User: The site on this dCMP deaminase family protein mixes exposed hydrophobic side chains with lysines, arginines and a stretch of β-strand. How does a nanobody cover the greasy parts while satisfying the polar ones?

Target: MSEKWDRRFLALAEHIAQWSKDPSTKTGAVIVDHNNRVVSVGYNGFPRGVEDTVERLENREVKYKIIVHCERNALLFAHASVEGCRLYTWPFMSCATCAAMVIQAGITEVVAPFSDNPRWIADFDLAKKLFFEARVRVRLLS

Starting nanobody: QVQLVETGGGLVQPGGSLRLSCTASGFTYIIVFETWYRQAPGKQRELVAVIYTEDGDTNYTDSVRGRFTISRDNTKNMVYLQMNSLKPEDTAVYYCNVGYSDSWGQGTQVTVSS

Structure prediction before any mutation:
Amino acid sequence: MSEKWDRRFLALAEHIAQWSKDPSTKTGAVIVDHNNRVVSVGYNGFPRGVEDTVERLENREVKYKIIVHCERNALLFAHASVEGCRLYTWPFMSCATCAAMVIQAGITEVVAPFSDNPRWIADFDLAKKLFFEARVRVRLLS
Amino acid sequence: QVQLVETGGGLVQPGGSLRLSCTASGFTYIIVFETWYRQAPGKQRELVAVIYTEDGDTNYTDSVRGRFTISRDNTKNMVYLQMNSLKPEDTAVYYCNVGYSDSWGQGTQVTVSS
Repeated sequence: MSEKWDRRFLALAEHIAQWSKDPSTKTGAVIVDHNNRVVSVGYNGFPRGVEDTVERLENREVKYKIIVHCERNALLFAHASVEGCRLYTWPFMSCATCAAMVIQAGITEVVAPFSDNPRWIADFDLAKKLFFEARVRVRLLS
Repeated sequence: QVQLVETGGGLVQPGGSLRLSCTASGFTYIIVFETWYRQAPGKQRELVAVIYTEDGDTNYTDSVRGRFTISRDNTKNMVYLQMNSLKPEDTAVYYCNVGYSDSWGQGTQVTVSS
């Protein structure tokens, strides 16, 4: 896989992330096939039709319960099978819960910027083990 | 171009030890797990050991647990497999891999026989 294409799709994931209304963490996902055709995109946000009130967005307990992660949105909105596809996420890799769903959807490769954020390291470490066991390639770019 | 080079194989008697080394180069990304595999004649390549680069956690196939140790040297970008208490059934060509890369090295032959 060309590093040029990785940078292009991470930049697209970064652009998609900016559509998120989350005031603290904006995330974006791009799913592509083996011919580098975009199959789906997603950003983190509340479900369609759910109001994005300031009260909900600023209340971490409520927000974490109802916000849909970028990976989940990208998987749910795909109009074609994602089996064998490659997933790009920004600004960091999938958490363990999203990794499980990404695996179950048949994604075989995930690409994200490297992050050493201490808040998420344990969750990322678990996700890496899930990806290894499921034979999913993981590439972290610096 | 991704390149993997395995060294350290040889002929040893049962109960002996060998240390395999793997040099990986040509990657443009951060490797998150590194592995050793082996392939005996007429068999499929099987996983032997994995090391996860961030937390250093390891896992092994059951037949080598307690006898083999995978480790890495971050400064040299090298991965090792210390093989102790070797048995005839450990006879195989050993390969390293990084992150499920599509590239494979030539491997290194380990032969355990009296």

Reply: The starting model gathers hydrophobic residues around target Phe132, sets acidic ones against the basic side chains, and hydrogen bonds to the strand at Leu140. Every structure and binding effect here is inferred by computation, not observed. Numbering is sequential along each chain, with no antibody scheme.

User: The first step edits the binder's Tyr29 to Glu, Val32 to Leu, Tyr52 to Val and Asp57 to Gln. On the target, Tyr29 touches Arg139; Val32 meets Lys128, Val138 and Leu140; Tyr52 covers Lys129 and Phe132; and Asp57 pairs with Lys129. Tell me if this compromises binding.

Reply: Yes, predicted binding is severely compromised, and no reliable arrangement emerges. The edits alter both packing and charge, so none can be singled out. The starting design remains the current lead.

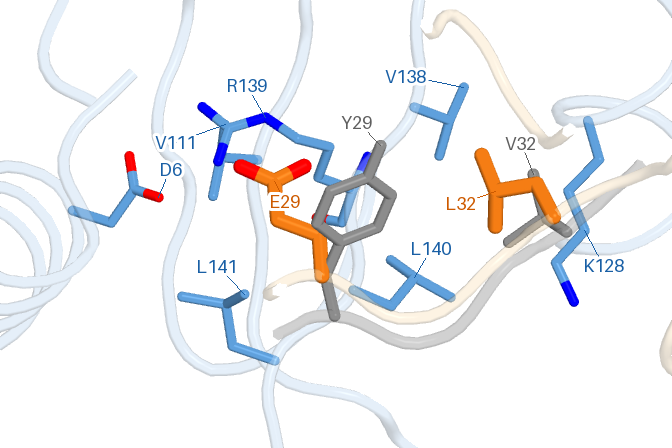
Val32 to Leu and Tyr29 to Glu overlaid on the earlier pose near target Val138, Arg139 and Leu140, with old side chains gray, new ones orange and target residues blue. These views use one predicted model apiece and draw its polar contacts as dashes; the text follows the consensus of the predictions, so the two can differ.

User: I'm thinking about Tyr100 to Trp in CDR3. The tyrosine touches target Phe132, Arg135 and Arg137 and hydrogen bonds to Phe132's backbone. Worth it?

Reply: Not for binding; little change is expected, so the lead stands. Tryptophan keeps the hydrogen bonds but gives up packing against Arg137, while binder Phe33 reaches target Val138. These may cancel.

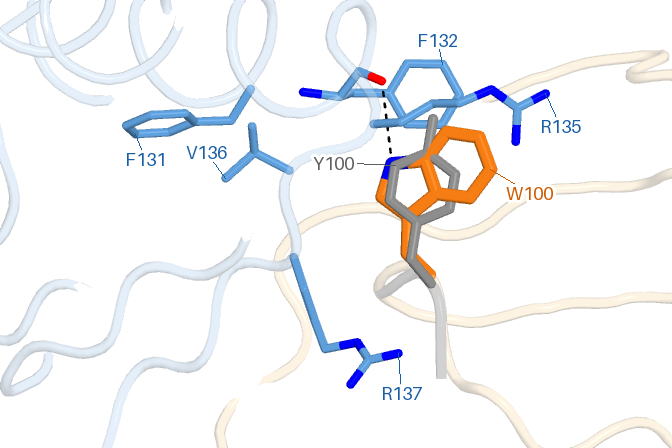
Tyr100 to Trp beside target Phe132, Arg135 and Arg137.

User: Take Ile30 to Arg, Phe33 to Trp, Tyr52 to Phe and Tyr100 to Gly. Ile30 lies against target Phe114 and Leu140, and the aromatics all touch Phe132. Is this variant predicted to bind more strongly?

Reply: No, it appears to bind more weakly and is set aside. The binder shifts, and none of the edited residues keeps a stable contact. Charging a hydrophobic position or removing a ring could each contribute.

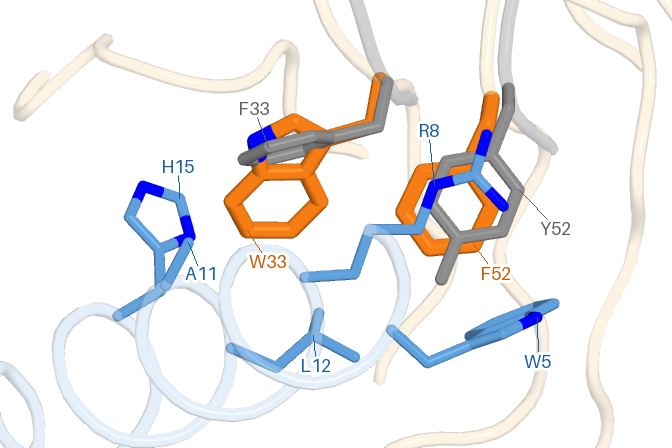
Phe33 to Trp and Tyr52 to Phe, with the old binder overlaid on the new pose near target Trp5, Arg8 and Leu12.

User: Binder Val50, in CDR2, rests against target Phe132. Is binding lower or higher after Val50 to Ile?

Reply: Much lower, by prediction, with no trustworthy pose. The space beside Phe132 may be too tight for one more carbon. Valine stays.

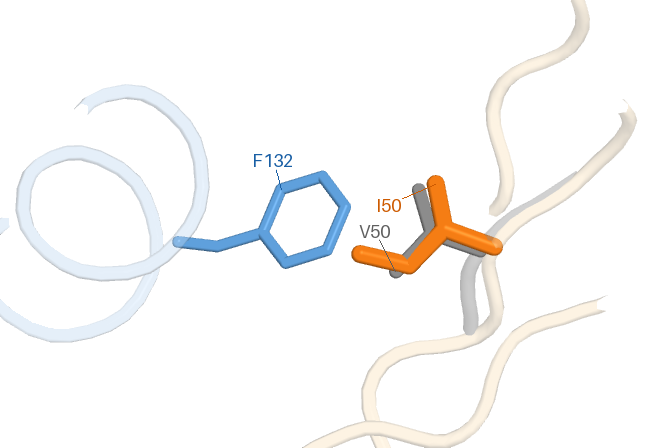
Val50 to Ile beside target Phe132.

User: Does Val32 to Leu alone reduce affinity? This CDR1 valine sits among target Lys128, Val138 and Leu140.

Reply: Yes, predicted affinity falls steeply, and the complex no longer settles convincingly. Leucine is longer and branches farther out, so shape probably matters more than hydrophobicity here. This edit could by itself account for the first step's result, and it is dropped.

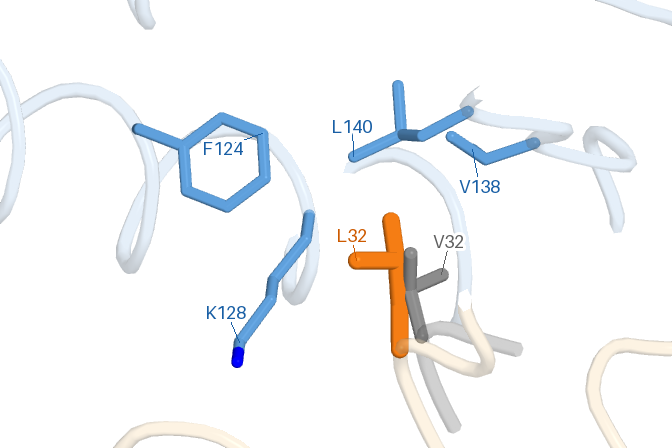
Val32 to Leu among target Phe124, Lys128, Val138 and Leu140.

User: Rate Tyr52 to Phe alone, where the binder's ring lies against target Lys129 and Phe132.

Reply: Beneficial, most likely, and it becomes the current lead. The ring keeps the same partners, so the contacts don't explain the predicted gain. Perhaps the hydroxyl costs something to shield from water and earns nothing back.

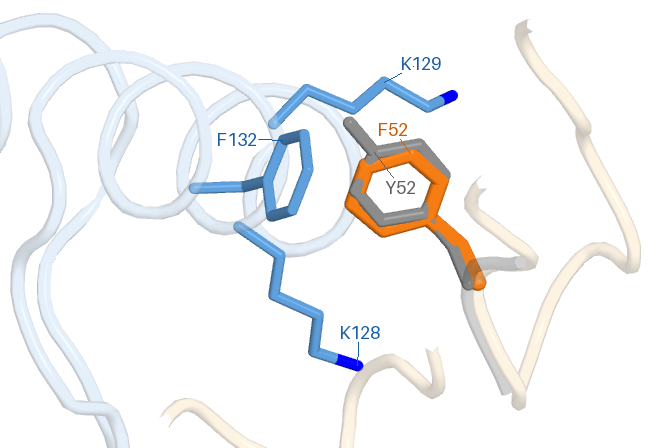
Tyr52 to Phe beside target Lys128, Lys129 and Phe132.

User: Binder Phe33, in CDR1, touches only target Phe132. Tell me if Phe33 to Trp compromises binding.

Reply: It doesn't; it is predicted to strengthen it, and Trp33 joins Phe52 in the lead. The indole reaches Lys128, Phe131 and Val138 as well, probably filling space the smaller ring leaves open. Both edits also appear in the weaker third variant, showing how a combination can hide useful changes.

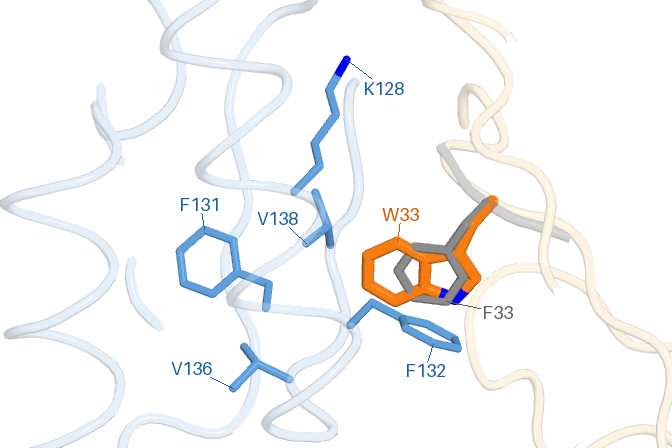
Phe33 to Trp among target Lys128, Phe131, Phe132 and Val138.

User: What about Tyr29 to Phe in CDR1, where the tyrosine leans on target Arg139? Worth it?

Reply: Probably not; binding is predicted to fall sharply, so tyrosine stays. The binder sits differently, and Phe29 finds no lasting partner. The hydroxyl seems to matter, although the lead shows no hydrogen bond from it to the target.

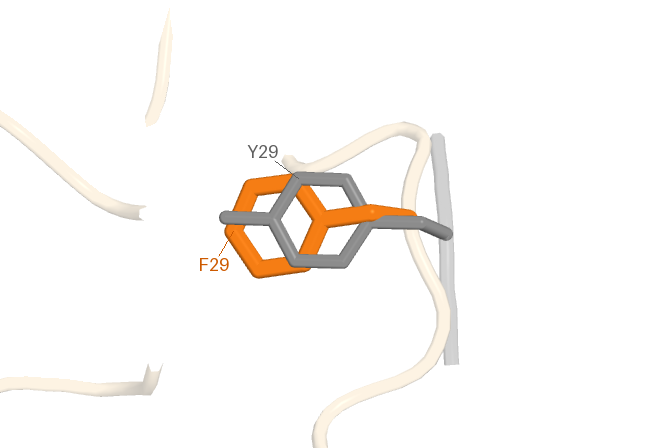
Tyr29 to Phe, with the old binder overlaid on the new pose and no target residue close enough to draw.

User: In the lead, Tyr100 touches target Phe132 and Arg135 and hydrogen bonds to Phe132 and Arg137. Is the Tyr100 to Asn variant predicted to bind more strongly?

Reply: No, it appears to bind far more weakly and is not kept. Asn100 merely rests against Arg137, without those hydrogen bonds. In these surroundings, the small amide apparently cannot replace the ring.

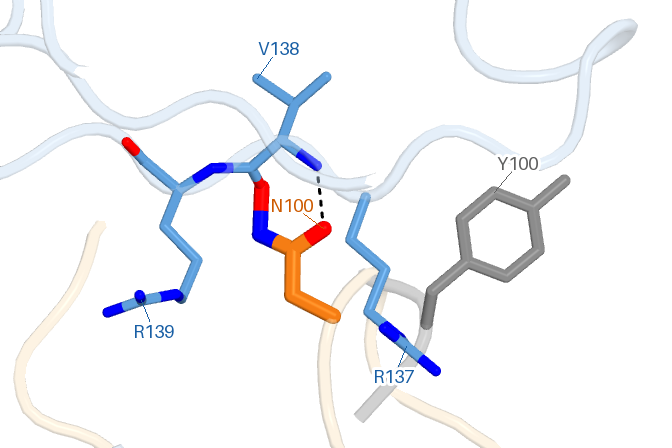
Tyr100 to Asn, with the old binder overlaid on the new pose near target Arg137, Val138 and Arg139.

User: Binder Ile30 touches target Phe114 and Leu140 and bonds to Leu140 backbone to backbone. Is binding lower or higher after Ile30 to Ala?

Reply: Far lower in the prediction, so the lead is unchanged. The binder adopts another pose, leaving Ala30 without a consistent contact. Alanine has the same backbone groups, which suggests the side chain helps hold them against the strand.

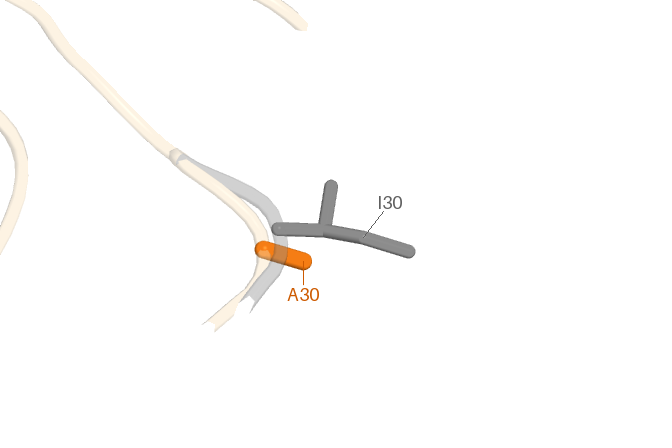
Ile30 to Ala, with the old binder overlaid on the new pose and no target residue within drawing range.

User: Now combine Val32 to Phe, Phe52 to Tyr, Tyr100 to Phe and Asp102 to Ser. On the target, Val32 adjoins Leu140, both rings touch Phe132, and Asp102 forms a salt bridge with Arg137. Does that reduce affinity?

Reply: Yes, modelled affinity drops heavily, with no dependable pose, and the set is discarded. Enlarging Val32 and restoring Tyr52 both go against earlier results, but this step cannot separate the causes.

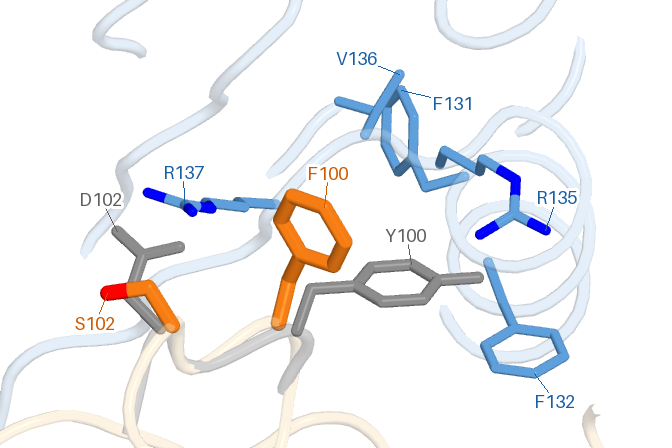
Tyr100 to Phe and Asp102 to Ser overlaid on the earlier pose near target Phe132, Arg135 and Arg137.

User: Rate Ile30 to Thr, Glu54 to Ser, Gly99 to Asn and Tyr100 to Asn together. Ile30 holds target Phe114 and Leu140, Glu54 only grazes Asp125 and its neighbours, Gly99 brushes Arg137, and Tyr100 contacts Phe132, Arg135 and Arg137.

Reply: Beneficial, most likely; the whole set enters the lead. Thr30 keeps Phe114 and the backbone pairing, adding a hydrogen bond to Leu140's backbone. Ser54 hydrogen bonds to Asp125. Asn99 bonds to Val138's backbone through both its backbone and side chain. Asn100 bonds to the backbones of Phe131, Phe132 and Val136 and nestles against Arg135, Val136 and Arg137.

This network plausibly outweighs the lost Asp102 salt bridge and the lost packing of Val32 with Val138 and Asp55 with Asp125. Asn100 alone is predicted to weaken binding, so it seems to need its new companions, and no single edit gets the credit.

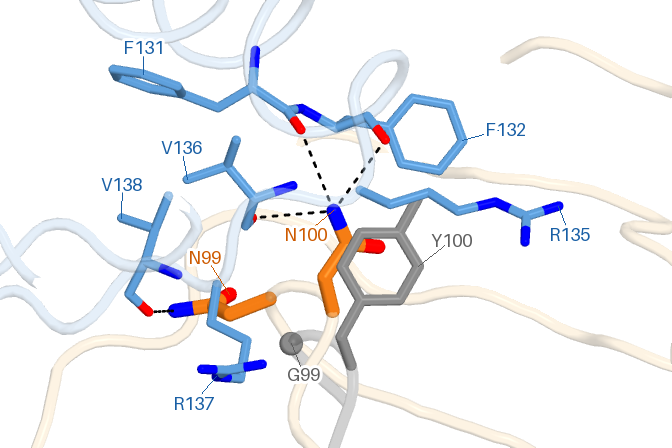
Tyr100 to Asn and Gly99 to Asn beside target Phe131, Phe132, Val136 and Val138.

User: Consider Thr30 to Arg, Phe52 to Trp, Asp55 to Tyr and Asn100 to Gln. Thr30 and Asn100 bond to target backbone, Phe52 covers Lys129 and Phe132, and Asp55 pairs with Lys129 near like-charged Asp125. Tell me if this compromises binding.

Reply: Yes, badly, according to the prediction, so the lead holds. Trp52 keeps the same partners and Tyr55 touches Asp125, but the Asp55 salt bridge goes. So do the side-chain hydrogen bonds at 30 and 100, Asn99's backbone pairing and Asp57's packing against Lys129. Longer side chains probably disrupt the polar network, though the blame cannot be divided.

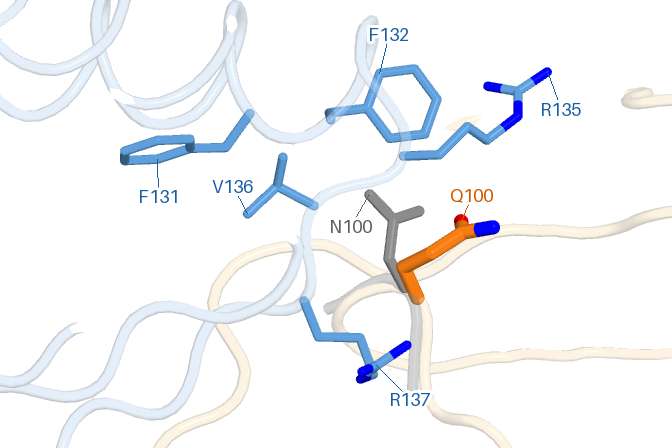
Asn100 to Gln beside target Phe131, Phe132, Arg135 and Arg137.

User: I'm thinking about Tyr29 to Ile, replacing the ring that lies against target Arg139. Worth it?

Reply: Probably not; binding is predicted to fall, and the edit is left out. Ile29 still touches Arg139, but neighbouring Thr30 loses its side-chain bond to Leu140. Tyrosine may help position this part of CDR1.

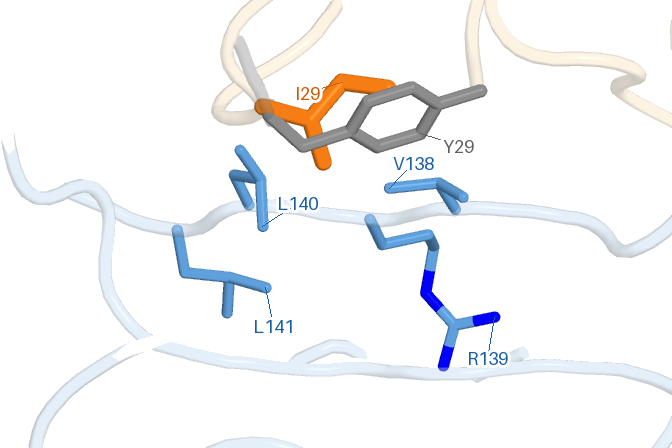
Tyr29 to Ile beside target Arg139 and Leu140.

User: Take Tyr29 to Ser, Phe52 to His, Ser54 to Lys and Ser101 to Ala. On the target, Tyr29 meets Arg139, Phe52 meets Lys129 and Phe132, Ser54 bonds to Asp125, and Ser101 skims Arg137. Is this variant predicted to bind more strongly?

Reply: No, it appears far weaker, with no credible pose, and is not adopted. Losing both established rings is a plausible cause, but the edits are inseparable here.

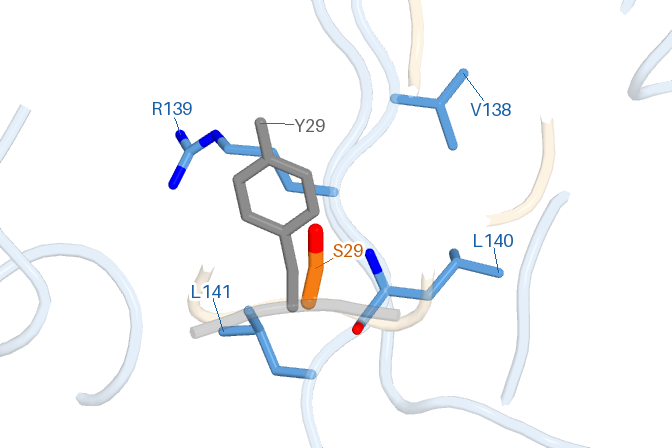
Tyr29 to Ser overlaid on the earlier pose near target Arg139 and Leu141.

User: Binder Asp57, in CDR2, forms a salt bridge with target Lys129. Is binding lower or higher after Asp57 to Thr?

Reply: Neither; it is computed to be essentially the same, and the lead keeps aspartate. Threonine still touches Lys129 and hydrogen bonds to it. A neutral partner may suffice while Asp55 supplies a negative charge.

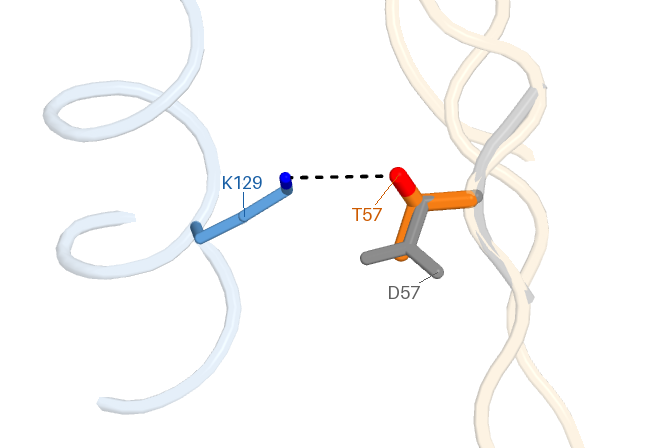
Asp57 to Thr beside target Lys129.

User: Does Tyr29 to His reduce affinity, given the tyrosine's contact with target Arg139?

Reply: Yes, predicted affinity decreases greatly, so Tyr29 stays. Histidine still touches Arg139, so the contacts don't explain the loss. Tyrosine's combination of a ring, a hydroxyl and long reach may be what counts.

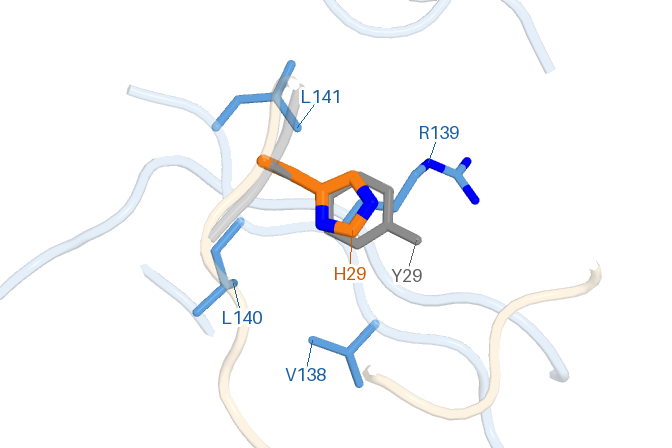
Tyr29 to His beside target Arg139 and Leu141.

User: Which design comes out best, and what does this target want?

Reply: The best is the lead from the twelfth step, carrying Thr30, Trp33, Phe52, Ser54, Asn99 and Asn100. It is predicted to bind far better than the start, with a confidently modelled interface.

Final nanobody: QVQLVETGGGLVQPGGSLRLSCTASGFTYTIVWETWYRQAPGKQRELVAVIFTSDGDTNYTDSVRGRFTISRDNTKNMVYLQMNSLKPEDTAVYYCNVNNSDSWGQGTQVTVSS

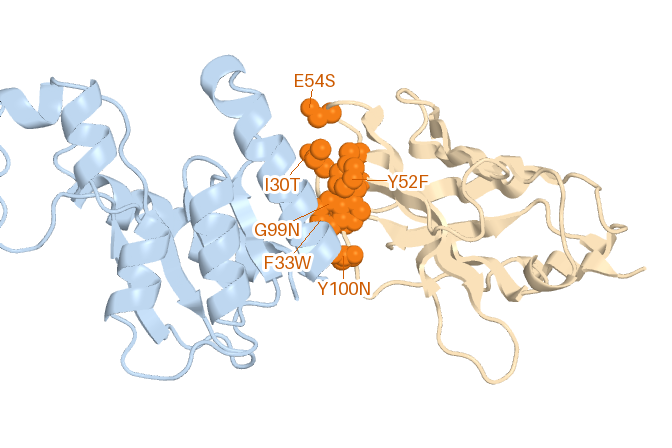
The whole final complex, with the target pale blue, the binder pale orange and side chains that differ from the start as orange spheres.

The predictions favor a close-fitting hydrophobic cluster around target Phe132: binder Trp33 and Phe52, supported by Thr35, Leu47 and Val50, with Val32 against Lys128 and Leu140. Along the target's backbone from Phe131 to Leu140, they favor short hydrogen-bonding side chains, Thr30, Asn99 and Asn100, introduced together with Ser54 facing Asp125. Target Arg139 is best met by Tyr29, and Lys129 by acidic or polar partners, with the charge at 57 apparently optional.

They disfavor enlarging Val32 or Val50, trimming position 30 to alanine, replacing Tyr29, and introducing Asn100 on its own.